# Designing a nanobody against a PEP-CTERM domain protein

The target is a PEP-CTERM protein-sorting domain-containing protein from Rhodocyclales, and the sequence shown may be one domain of it. The binding site combines strands, neighboring loops and a short stretch of helix.

Target: MNTDAKPQRFLLPMLAGLGLMVTSLSASAANDYFLKFDGIDGSSTVKGHEKAIEFDSFNWGISITRPQGGSGAGKPVFSDFFWTQDPVDASVGGLTSALWNSQSIATAIVDFTTQVGGGASQTYFRLSFENVFITSLDYSASNGSFVNLAGAFAYDKVTLDYWSQDKSGKFVKTSTASYDLAKGEGSVPAVAALFAQGLAGPQIAVVPEPESYAMFLAGLGLLGAVARRRGGVNAV

Starting nanobody (VHH, 114 residues): QVQLVESGGGLVQAEGSLRLSCLVSGDVSNVVFMGWYRQAPGKQREFVARIFRRGKIDYADSVRGRFTISKDNSKKTLYLQMGSLQPEDTAVYYCRLVARGQYWGQGTQVTVSS

Predicted structure:
């Protein structure tokens, strides 16, 4: 009977591999979306987004149209901003009134947020729309659920802002771009590029814990020593 | 694909009249308004007039009483009747459709000579 069962050495490499998996899992963050129309209150109680609409999905973009019978290159077309929410919230009355009356809403702010470090919601990407008009509100339900909404709005101007997390963990604004559809002013390429950056998600600074640094550096040292012994045949 | 094609521009003497047309091709849903904008040389594009789905009409102060916006849904055409034209009305006039999608025409030149 062998009580010196050191076959557990294979488990030690798995424990080191497990440590690496733990460091990869530390990057998890929750992403939430908020939409706030000027003068129309939603139901959110999230700090920093009180009375916003909490929404589930969106669709927005820029396309090129070719005029039938026209000449030259196609012109960019900015889509309406489309969103879905499940369930509908306190904003239903205000939104419905704005649609019915073709009412101009001064601003709509769309916030893309993340929770990093177990703290409050942090905006990393924002769409700010000016001179907003509701273009559709489609209500639906399925058996066993509350009423949900697919909505859309048009606008005269859009501004995109992006924040990146620096090494201290603070989010700082790093980019902005805008286009005014009514005046024909701004940069479509800059808006498109910044939208693509926003879709890529938050720029989170990855800073391993001090103990993880020590294990990581020790691991690199061991790998280096092994590589040096194998790769350095007669090179030493 | 939705397209807007303006027509009816040209050269006209001061105090004259023109009628602009904007033909909408393609299927459009959830129209909020259609409207006219203009851009004079060296200036930003500016609002002229719009007509909402339910018939409300807005005019810029500079054209109120001289211009009339209308639409013909059966022909899918927006009109701008421009009267009492002045040299300062000289611009490229653009049609805009705001709906599920936002669309602009390529513009038509209006030149008012004194």
């Amino acid at each position: 009977m062998n009580t010196d069962a050191k076959p557990q050495r294979f488990l030690l490499p798995m424990l080191a591999g497990l440590g690496l998996m733990v460091t990869s899992l530390s990057a998890s963050a929750a992403n939430d979306y908020f939409l706030k129309f000027d003068g129309i209150d939603g139901s959110s109680t999230v700090k920093g987004h009180e009375k916003a609409i909490e929404f589930d999905s969106f669709n927005w973009g820029i396309s090129i149209t070719r005029p039938q019978g026209g000449s030259g290159a196609g012109k960019p077309v900015f889509s309406d901003f489309f969103w879905t929410q499940d369930p509908v919230d306190a904003s239903v009355g205000g939104l419905t009134s704005a649609l019915w009356n073709s009412q101009s809403i001064a601003t709509a702010i769309v916030d893309f947020t993340t929770q990093v470090g177990g703290g409050a919601s942090q905006t990393y990407f924002r769409l700010s729309f000016e001179n907003v008009f509701i273009t559709s509100l489609d209500y639906s339900a399925s058996n066993g659920s509350f009423v949900n909404l697919a909505g859309a709005f048009a606008y005269d101007k859009v501004t995109l802002d992006y924040w990146s997390q620096d090494k201290s963990g603070k989010f700082v604004k790093t980019s902005t771009a805008s286009y005014d559809l009514a005046k024909g002013e701004g940069s479509v390429p800059a808006v498109a590029a910044l939208f693509a950056q926003g879709l890529a998600g938050p720029q989170i600074a990855v800073v391993p814990e001090p103990e993880s640094y020590a294990m990581f550096l020790a691991g690199l040292g061991l790998l280096g020593a092994v590589a040096r012994r194998r790769g350095g045949v007669n090179a030493v | 694909q939705v397209q807007l094609v303006e027509s009816g521009g040209g050269l006209v003497q001061a105090e004259g009249s023109l009628r602009l047309s904007c033909l909408v091709s393609g299927d459009v849903s959830n129209v909020v308004f259609m409207g006219w904008y203009r851009q004079a040389p060296g200036k930003q594009r500016e609002f002229v007039a719009r007509i909402f789905r339910r018939g409300k009409i807005d005019y810029a102060d500079s054209v109120r009483g001289r211009f009339t916006i209308s639409k013909d849904n059966s022909k899918k055409t927006l009109y701008l009747q421009m009267g009492s034209l002045q040299p300062e009305d000289t611009a490229v006039y653009y049609c805009r459709l705001v709906a599920r999608g936002q669309y602009w025409g390529q513009g038509t030149q209006v030149t008012v000579s004194s």

Residues are numbered sequentially along each chain, without an antibody numbering scheme. All structures and outcomes here are computed predictions, and none is measured. Each step mutates the best design so far, called the reference, and is compared with it.

## Step 1: F52L + Q102H

The binder's Phe52, in CDR2, rests against target Ser102 and Phe133, while its Gln102, in CDR3, touches target Ala154. What happens with leucine and histidine in their places?

Result: The variant ranks far worse, and the starting design remains the reference. No reliable binding pose emerges. Losing the aromatic ring beside target Phe133 may be costly, but the mutations are not tested separately.

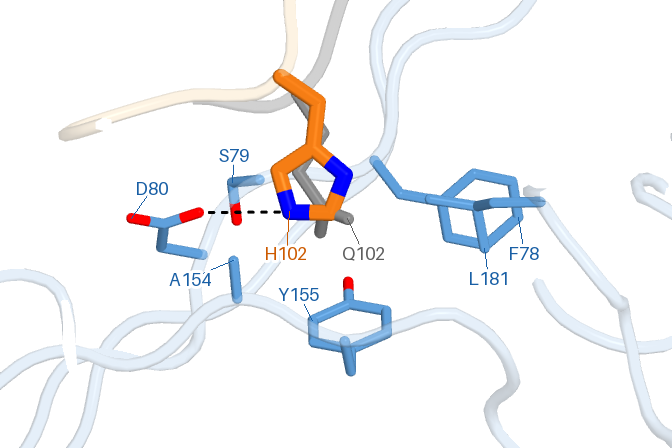
Q102H beside target Phe78, Asp80 and Ala154, with the old side chain in gray, the new one in orange and target residues in blue. Dashes in these pictures mark polar contacts in a single prediction; the text counts only contacts that most of the models share.

## Step 2: R100G + G101L + Q102H

In CDR3, Arg100 touches target Phe82, hydrogen-bonds to Ser136 and forms a salt bridge with Asp138. The binder's Gly101 bonds through its backbone to target Asp80, and Gln102 meets Ala154. How does a glycine-leucine-histidine stretch compare?

Result: It ranks far better and becomes the reference. Gly100 bonds to target Asp80, and Leu101 lies against Val77 and Ser79. His102 pairs its backbone with target Phe78, hydrogen-bonds to Asp80 and packs against Phe78, Ser79, Ala154, Tyr155 and Leu181. Elsewhere, binder Lys56 gains a bond to the backbone of target Ser102, while binder Phe33 loosens from Phe133.

A closer fit along the target strand probably outweighs the lost salt bridge, with credit shared among the mutations. Because Q102H appears here too, suspicion for step 1 falls on F52L.

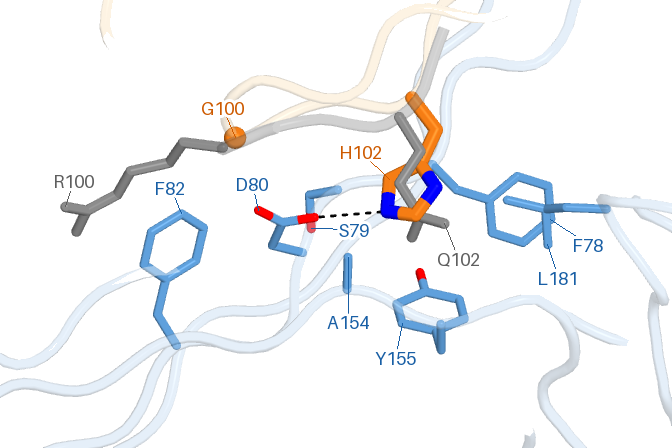
Q102H and R100G with target Phe78, Asp80, Phe82 and Tyr155.

## Step 3: R53D + L101Q

Arg53, in CDR2, has no lasting contact with the target, and Leu101 sits on target Val77 and Ser79. What follows from reversing the first residue's charge and making the second polar?

Result: The pair is predicted to be tolerated, ranking about level, and the reference is kept. Asp53 makes no steady contact either. Gln101 covers the same residues as leucine, and binder Tyr103 now touches Val77. Position 101 apparently need not be strictly hydrophobic.

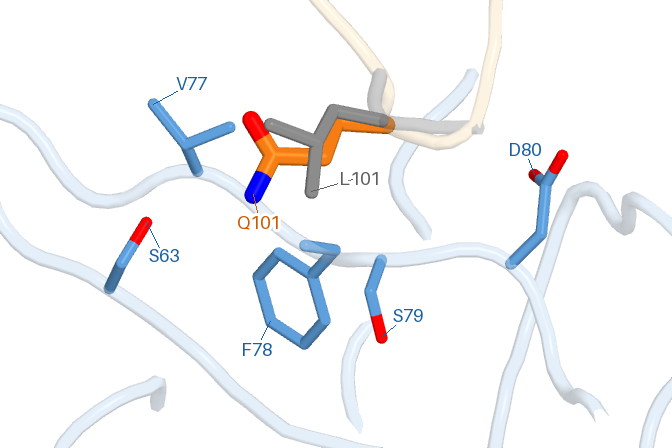
L101Q next to target Val77 and Ser79.

## Step 4: K56R + G100D + L101M

In CDR2, Lys56 bonds to the backbone of target Ser102. In CDR3, Gly100 bonds to target Asp80, and Leu101 contacts Val77 and Ser79. How do arginine, aspartate and methionine fare?

Result: The calculation strongly disfavors them and finds no dependable pose, so the reference stands. Asp100 would put a negative charge near target Asp80, a plausible source of repulsion, although the other mutations may contribute.

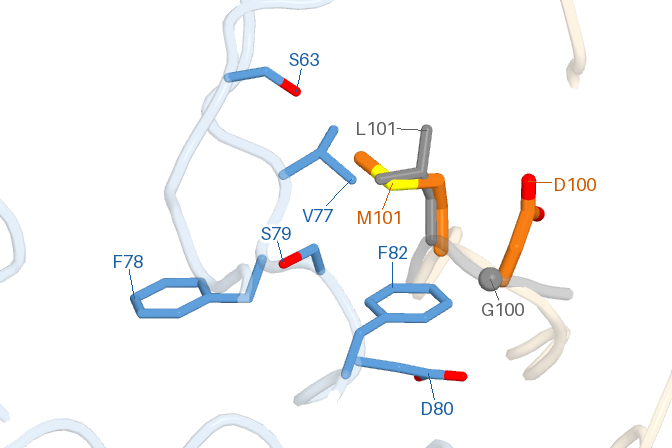
L101M and G100D near target Val77, Ser79, Asp80 and Phe82.

## Step 5: L101Y + H102D

Leu101 lies on target Val77 and Ser79, while His102 nestles among Phe78, Ser79, Ala154, Tyr155 and Leu181 and bonds to Asp80. What do tyrosine and aspartate do here?

Result: They are expected to reduce affinity sharply and are dropped. Tyr101 keeps leucine's partners. Asp102 retains the backbone bond to Phe78, but packs only against Leu181 and loses the bond to Asp80. A short, acidic side chain probably suits neither this largely nonpolar pocket nor the nearby carboxylate.

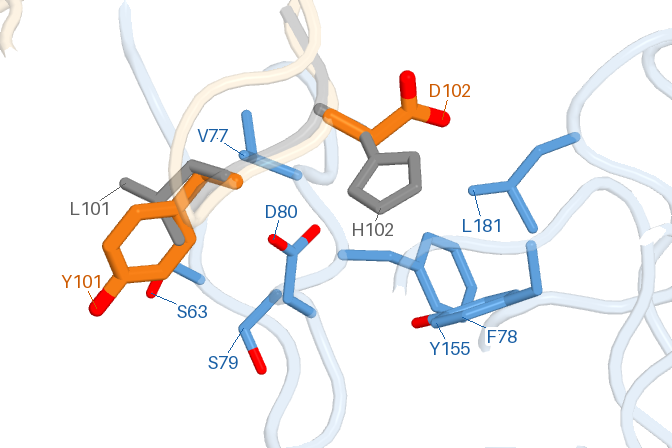
H102D and L101Y with target Val77, Phe78, Asp80 and Leu181.

## Step 6: R54I + L101V

Arg54, in CDR2, leans on target Trp100, and Leu101 on Val77 and Ser79. What is the effect of branched hydrophobic residues at both positions?

Result: The design ranks far worse, leaving the reference unchanged. Ile54 only grazes target Trp100, Asn101 and Ser102. Val101 keeps leucine's partners, but binder His102 loses touch with Ser79. Looser contact in both loops may explain the drop.

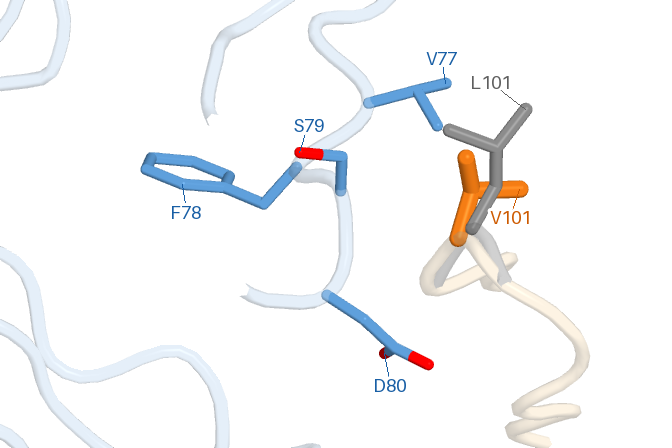
L101V beside target Val77, Phe78, Ser79 and Asp80.

## Step 7: N30D + R54N

Asn30, in CDR1, makes no steady target contact, while Arg54 packs against target Trp100. How do aspartate and asparagine compare?

Result: The pair is predicted to be advantageous and is carried forward as the reference. Asn54 hydrogen-bonds to the backbone of target Trp100 and to Ser102, and binder Arg53 gains a bond to the backbone of Thr135. A compact amide seems well matched to the exposed polar groups at this helix end. Asp30 has no steady contact, so R54N is the likelier contributor, though it is not isolated.

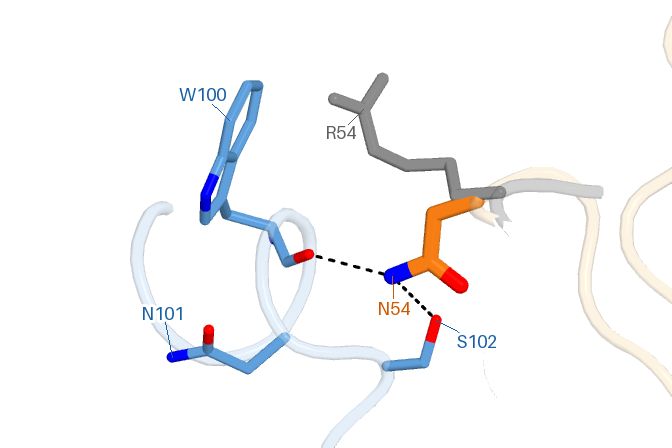
R54N with target Trp100, Asn101 and Ser102.

## Step 8: G100R + H102Q

Gly100 bonds to target Asp80, and His102 occupies the pocket between Phe78 and Tyr155. What happens when both return to their starting residues?

Result: The reversal is predicted to be severely damaging, and the reference holds. Arg100 keeps a backbone bond to Asp80 and touches Phe82, without regaining its salt bridge. Gln102 keeps only the backbone bond to Phe78. The binder's Tyr37, Arg53 and Trp104 also lose contacts. This suggests that the gain in step 2 depends on Gly100, His102 or both, with Leu101 insufficient by itself.

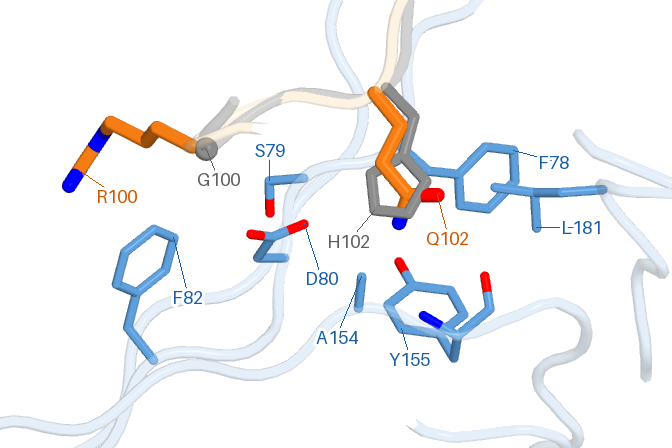
H102Q and G100R near target Phe78, Asp80, Phe82 and Tyr155.

## Step 9: N54Y + H102W

Asn54 bonds to target Trp100 and Ser102, while His102 packs into its pocket and bonds to Asp80. How does the interface respond to larger aromatic rings?

Result: This variant is heavily disfavored by the calculation and is set aside. It has no credible pose to inspect. Either ring could crowd its site and disrupt the hydrogen bonds there.

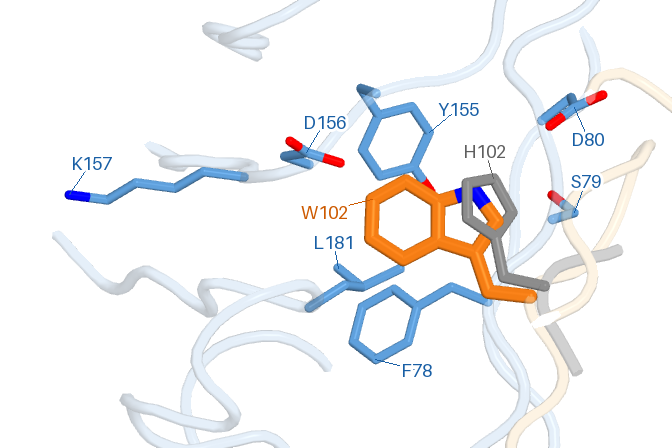
H102W laid onto the reference pose, with target Phe78, Asp80, Tyr155 and Leu181.

## Step 10: F33Y + N54Y + R96H

Phe33, in CDR1, only brushes target Phe133, and Asn54 bonds to Trp100 and Ser102. Arg96, in CDR3, forms a salt bridge with target Asp156 and bonds to the backbone of Tyr155. What comes of two tyrosines and a histidine?

Result: The combination ranks far below the reference and is discarded, with no trustworthy pose. Histidine is shorter than arginine and usually uncharged, so the salt bridge would probably be lost. N54Y, shared with step 9, is another suspect.

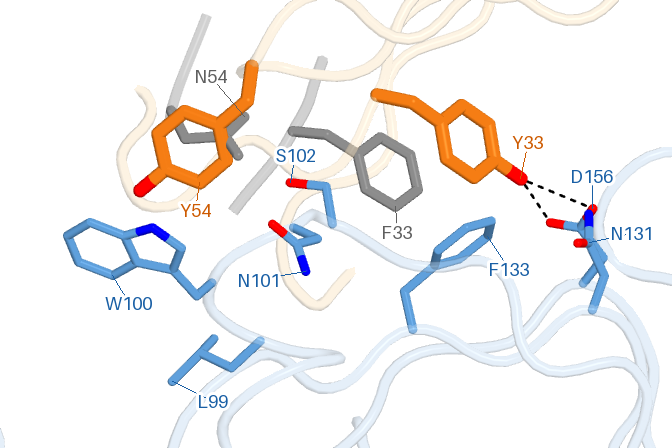
N54Y and F33Y among target Trp100, Ser102, Phe133 and Asp156.

## Step 11: K56S + G100K

Lys56 reaches the backbone of target Ser102, and Gly100 sits against Asp80. What if the first is shortened and the second gains a positive side chain?

Result: A large loss of affinity is predicted, so the reference stays. The pose is too uncertain to interpret. Serine may be too short for lysine's bond. At position 100, acidic and basic replacements have both appeared in poorer designs, hinting that space or backbone flexibility matters more than charge.

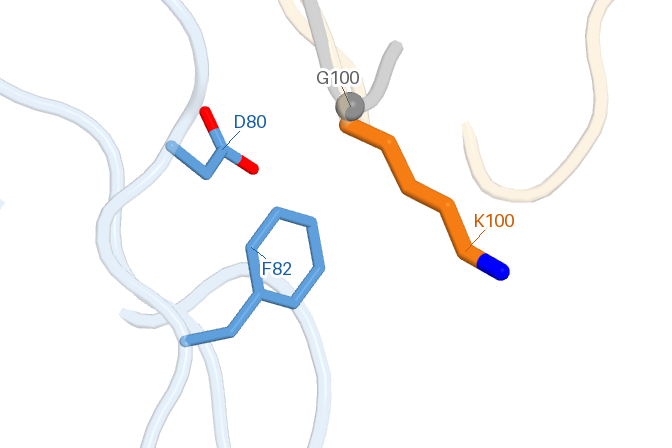
G100K beside target Asp80 and Phe82.

## Step 12: F52M + L101A + H102A

Phe52 contacts target Ser102 and Phe133, Leu101 covers Val77 and Ser79, and His102 fills the pocket by Phe78. How do methionine and two alanines perform?

Result: They rank far worse, yield no convincing pose and are not retained. The alanines would remove much of CDR3's packing surface, and methionine lacks phenylalanine's flat ring, so both loops may suffer.

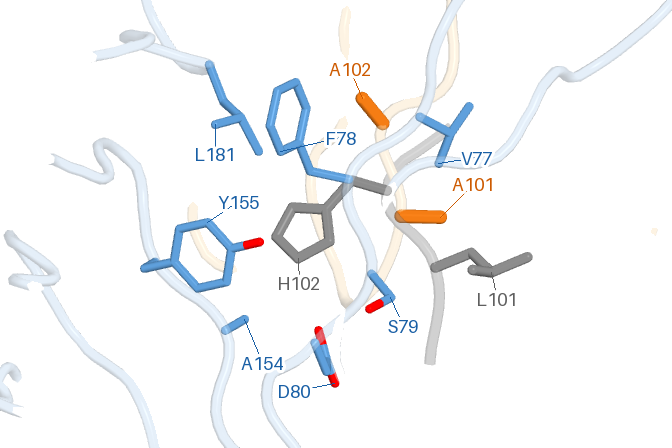
H102A and L101A with target Val77, Phe78, Ser79 and Tyr155.

## Step 13: S29F + F33I

In CDR1, Ser29 has no steady target contact, and Phe33 barely reaches target Phe133. What do phenylalanine and isoleucine change?

Result: The pair is expected to enhance affinity and becomes the reference. Ile33 packs against Phe133, perhaps because its branched shape fits better against that ring. Binder Gly100 loses its bond to the Asp80 side chain but keeps the backbone pairing. Phe29 makes no steady contact, so the contacts do not explain any part it plays.

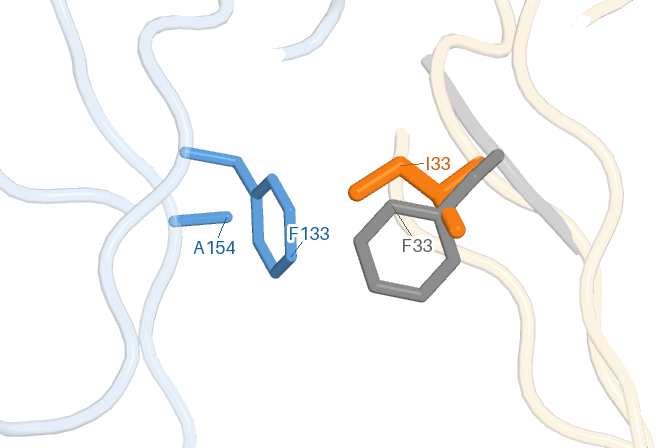
F33I next to target Phe133 and Ala154.

## Step 14: V32S + N54Y + K56L

Val32, in CDR1, rests on target Thr135. Asn54 bonds to target Trp100 and Ser102, and Lys56 both bonds to and packs against Ser102. How do serine, tyrosine and leucine compare?

Result: The calculation disfavors them by a wide margin, and the reference is unchanged. No pose is well supported. Leucine's side chain cannot hydrogen-bond, and serine offers less packing than valine. Every design with N54Y fares poorly, though it never appears alone.

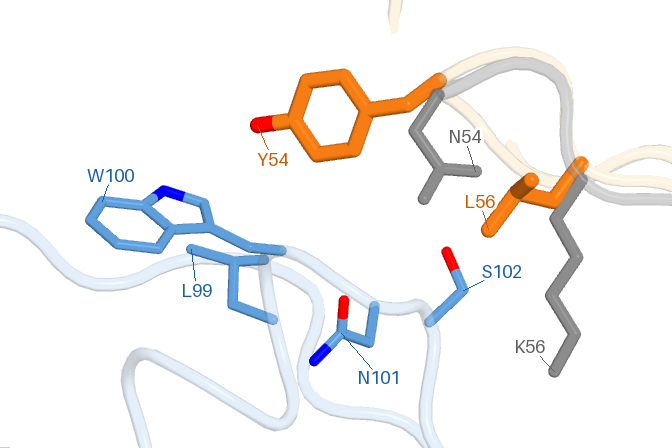
K56L and N54Y laid onto the reference pose, near target Trp100, Asn101 and Ser102.

## Step 15: R50I + N54R + V98T

Arg50, in CDR2, lies against target Phe133, and Asn54 bonds to Trp100 and Ser102. Val98, in CDR3, only skims target Asp80 and Ala154. What follows with isoleucine, arginine and threonine?

Result: These mutations are predicted to be highly damaging and are left behind. The pose is unresolved. Arg54 is compatible with a defined pose in earlier designs, so it is unlikely to explain everything. Losing Arg50's contact with the Phe133 ring may also matter.

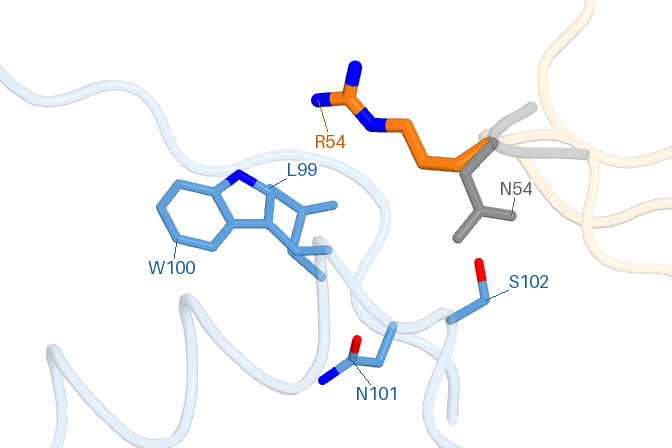
N54R laid onto the reference pose, with target Trp100, Asn101 and Ser102.

## Step 16: N54I + H102K

Asn54 bonds to target Trp100 and Ser102, while His102 bonds to Phe78 and Asp80 and packs against Phe78, Ser79, Ala154 and Leu181. What do isoleucine and lysine bring?

Result: The variant ranks much worse, with no reliable pose, and the reference remains. Isoleucine cannot make asparagine's side-chain bonds. Lysine could complement Asp80 in charge, but probably fills the pocket less well than a flat ring.

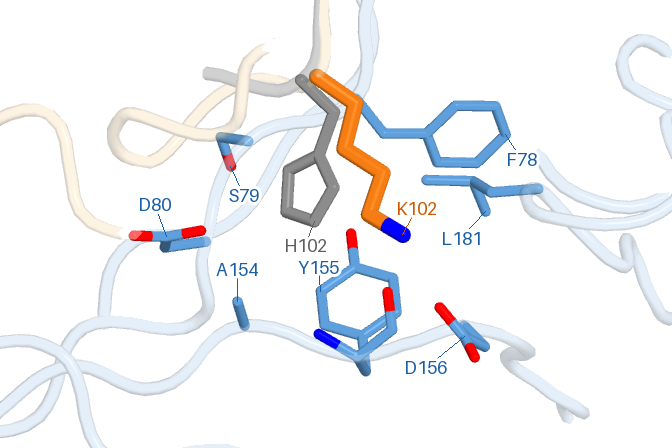
H102K laid onto the reference pose, with target Phe78, Asp80, Tyr155 and Leu181.

## The final design

The best design comes from step 13 and carries S29F + N30D + F33I + R54N + R100G + G101L + Q102H. It ranks far better than the start, with a confidently predicted interface.

Final nanobody: QVQLVESGGGLVQAEGSLRLSCLVSGDVFDVVIMGWYRQAPGKQREFVARIFRNGKIDYADSVRGRFTISKDNSKKTLYLQMGSLQPEDTAVYYCRLVAGLHYWGQGTQVTVSS

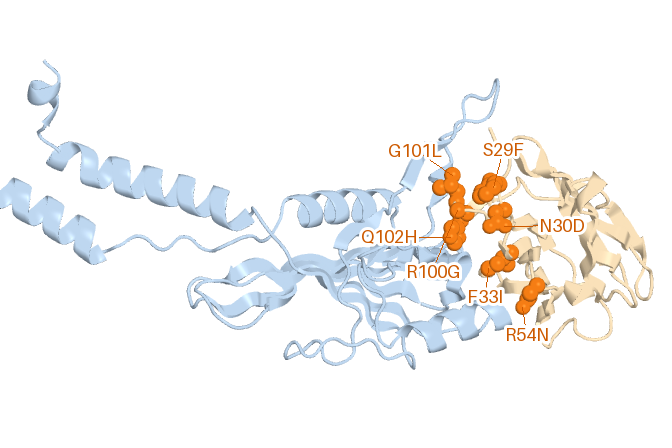
The final complex, with the target in pale blue, the binder in pale orange and side chains that differ from the start as orange spheres.

## What this target wants from a binder

The predictions favor a CDR3 that pairs its backbone with target Phe78 and Asp80. Glycine is preferred at binder position 100, and at 102 a histidine that combines packing with a bond to Asp80. Position 101 accepts leucine or glutamine over target Val77 and Ser79. Binder Arg96 supplies the positive charge for target Asp156.

Around target Phe133 and Thr135, the favored design packs with Val32, Ile33, Arg50 and Phe52. Near target Trp100 and Ser102 it uses hydrogen bonds from a compact Asn54 and a long Lys56. The framework residues Tyr37, Gln44, Arg45 and Trp104 meet the target loop from Leu181 to Glu185, but their importance is untested.

The predictions disfavor designs with charged side chains at binder position 100, replacements for His102, nonaromatic residues at 52, or tyrosine or isoleucine at 54. Since every step combines mutations, these preferences for single positions remain inferences.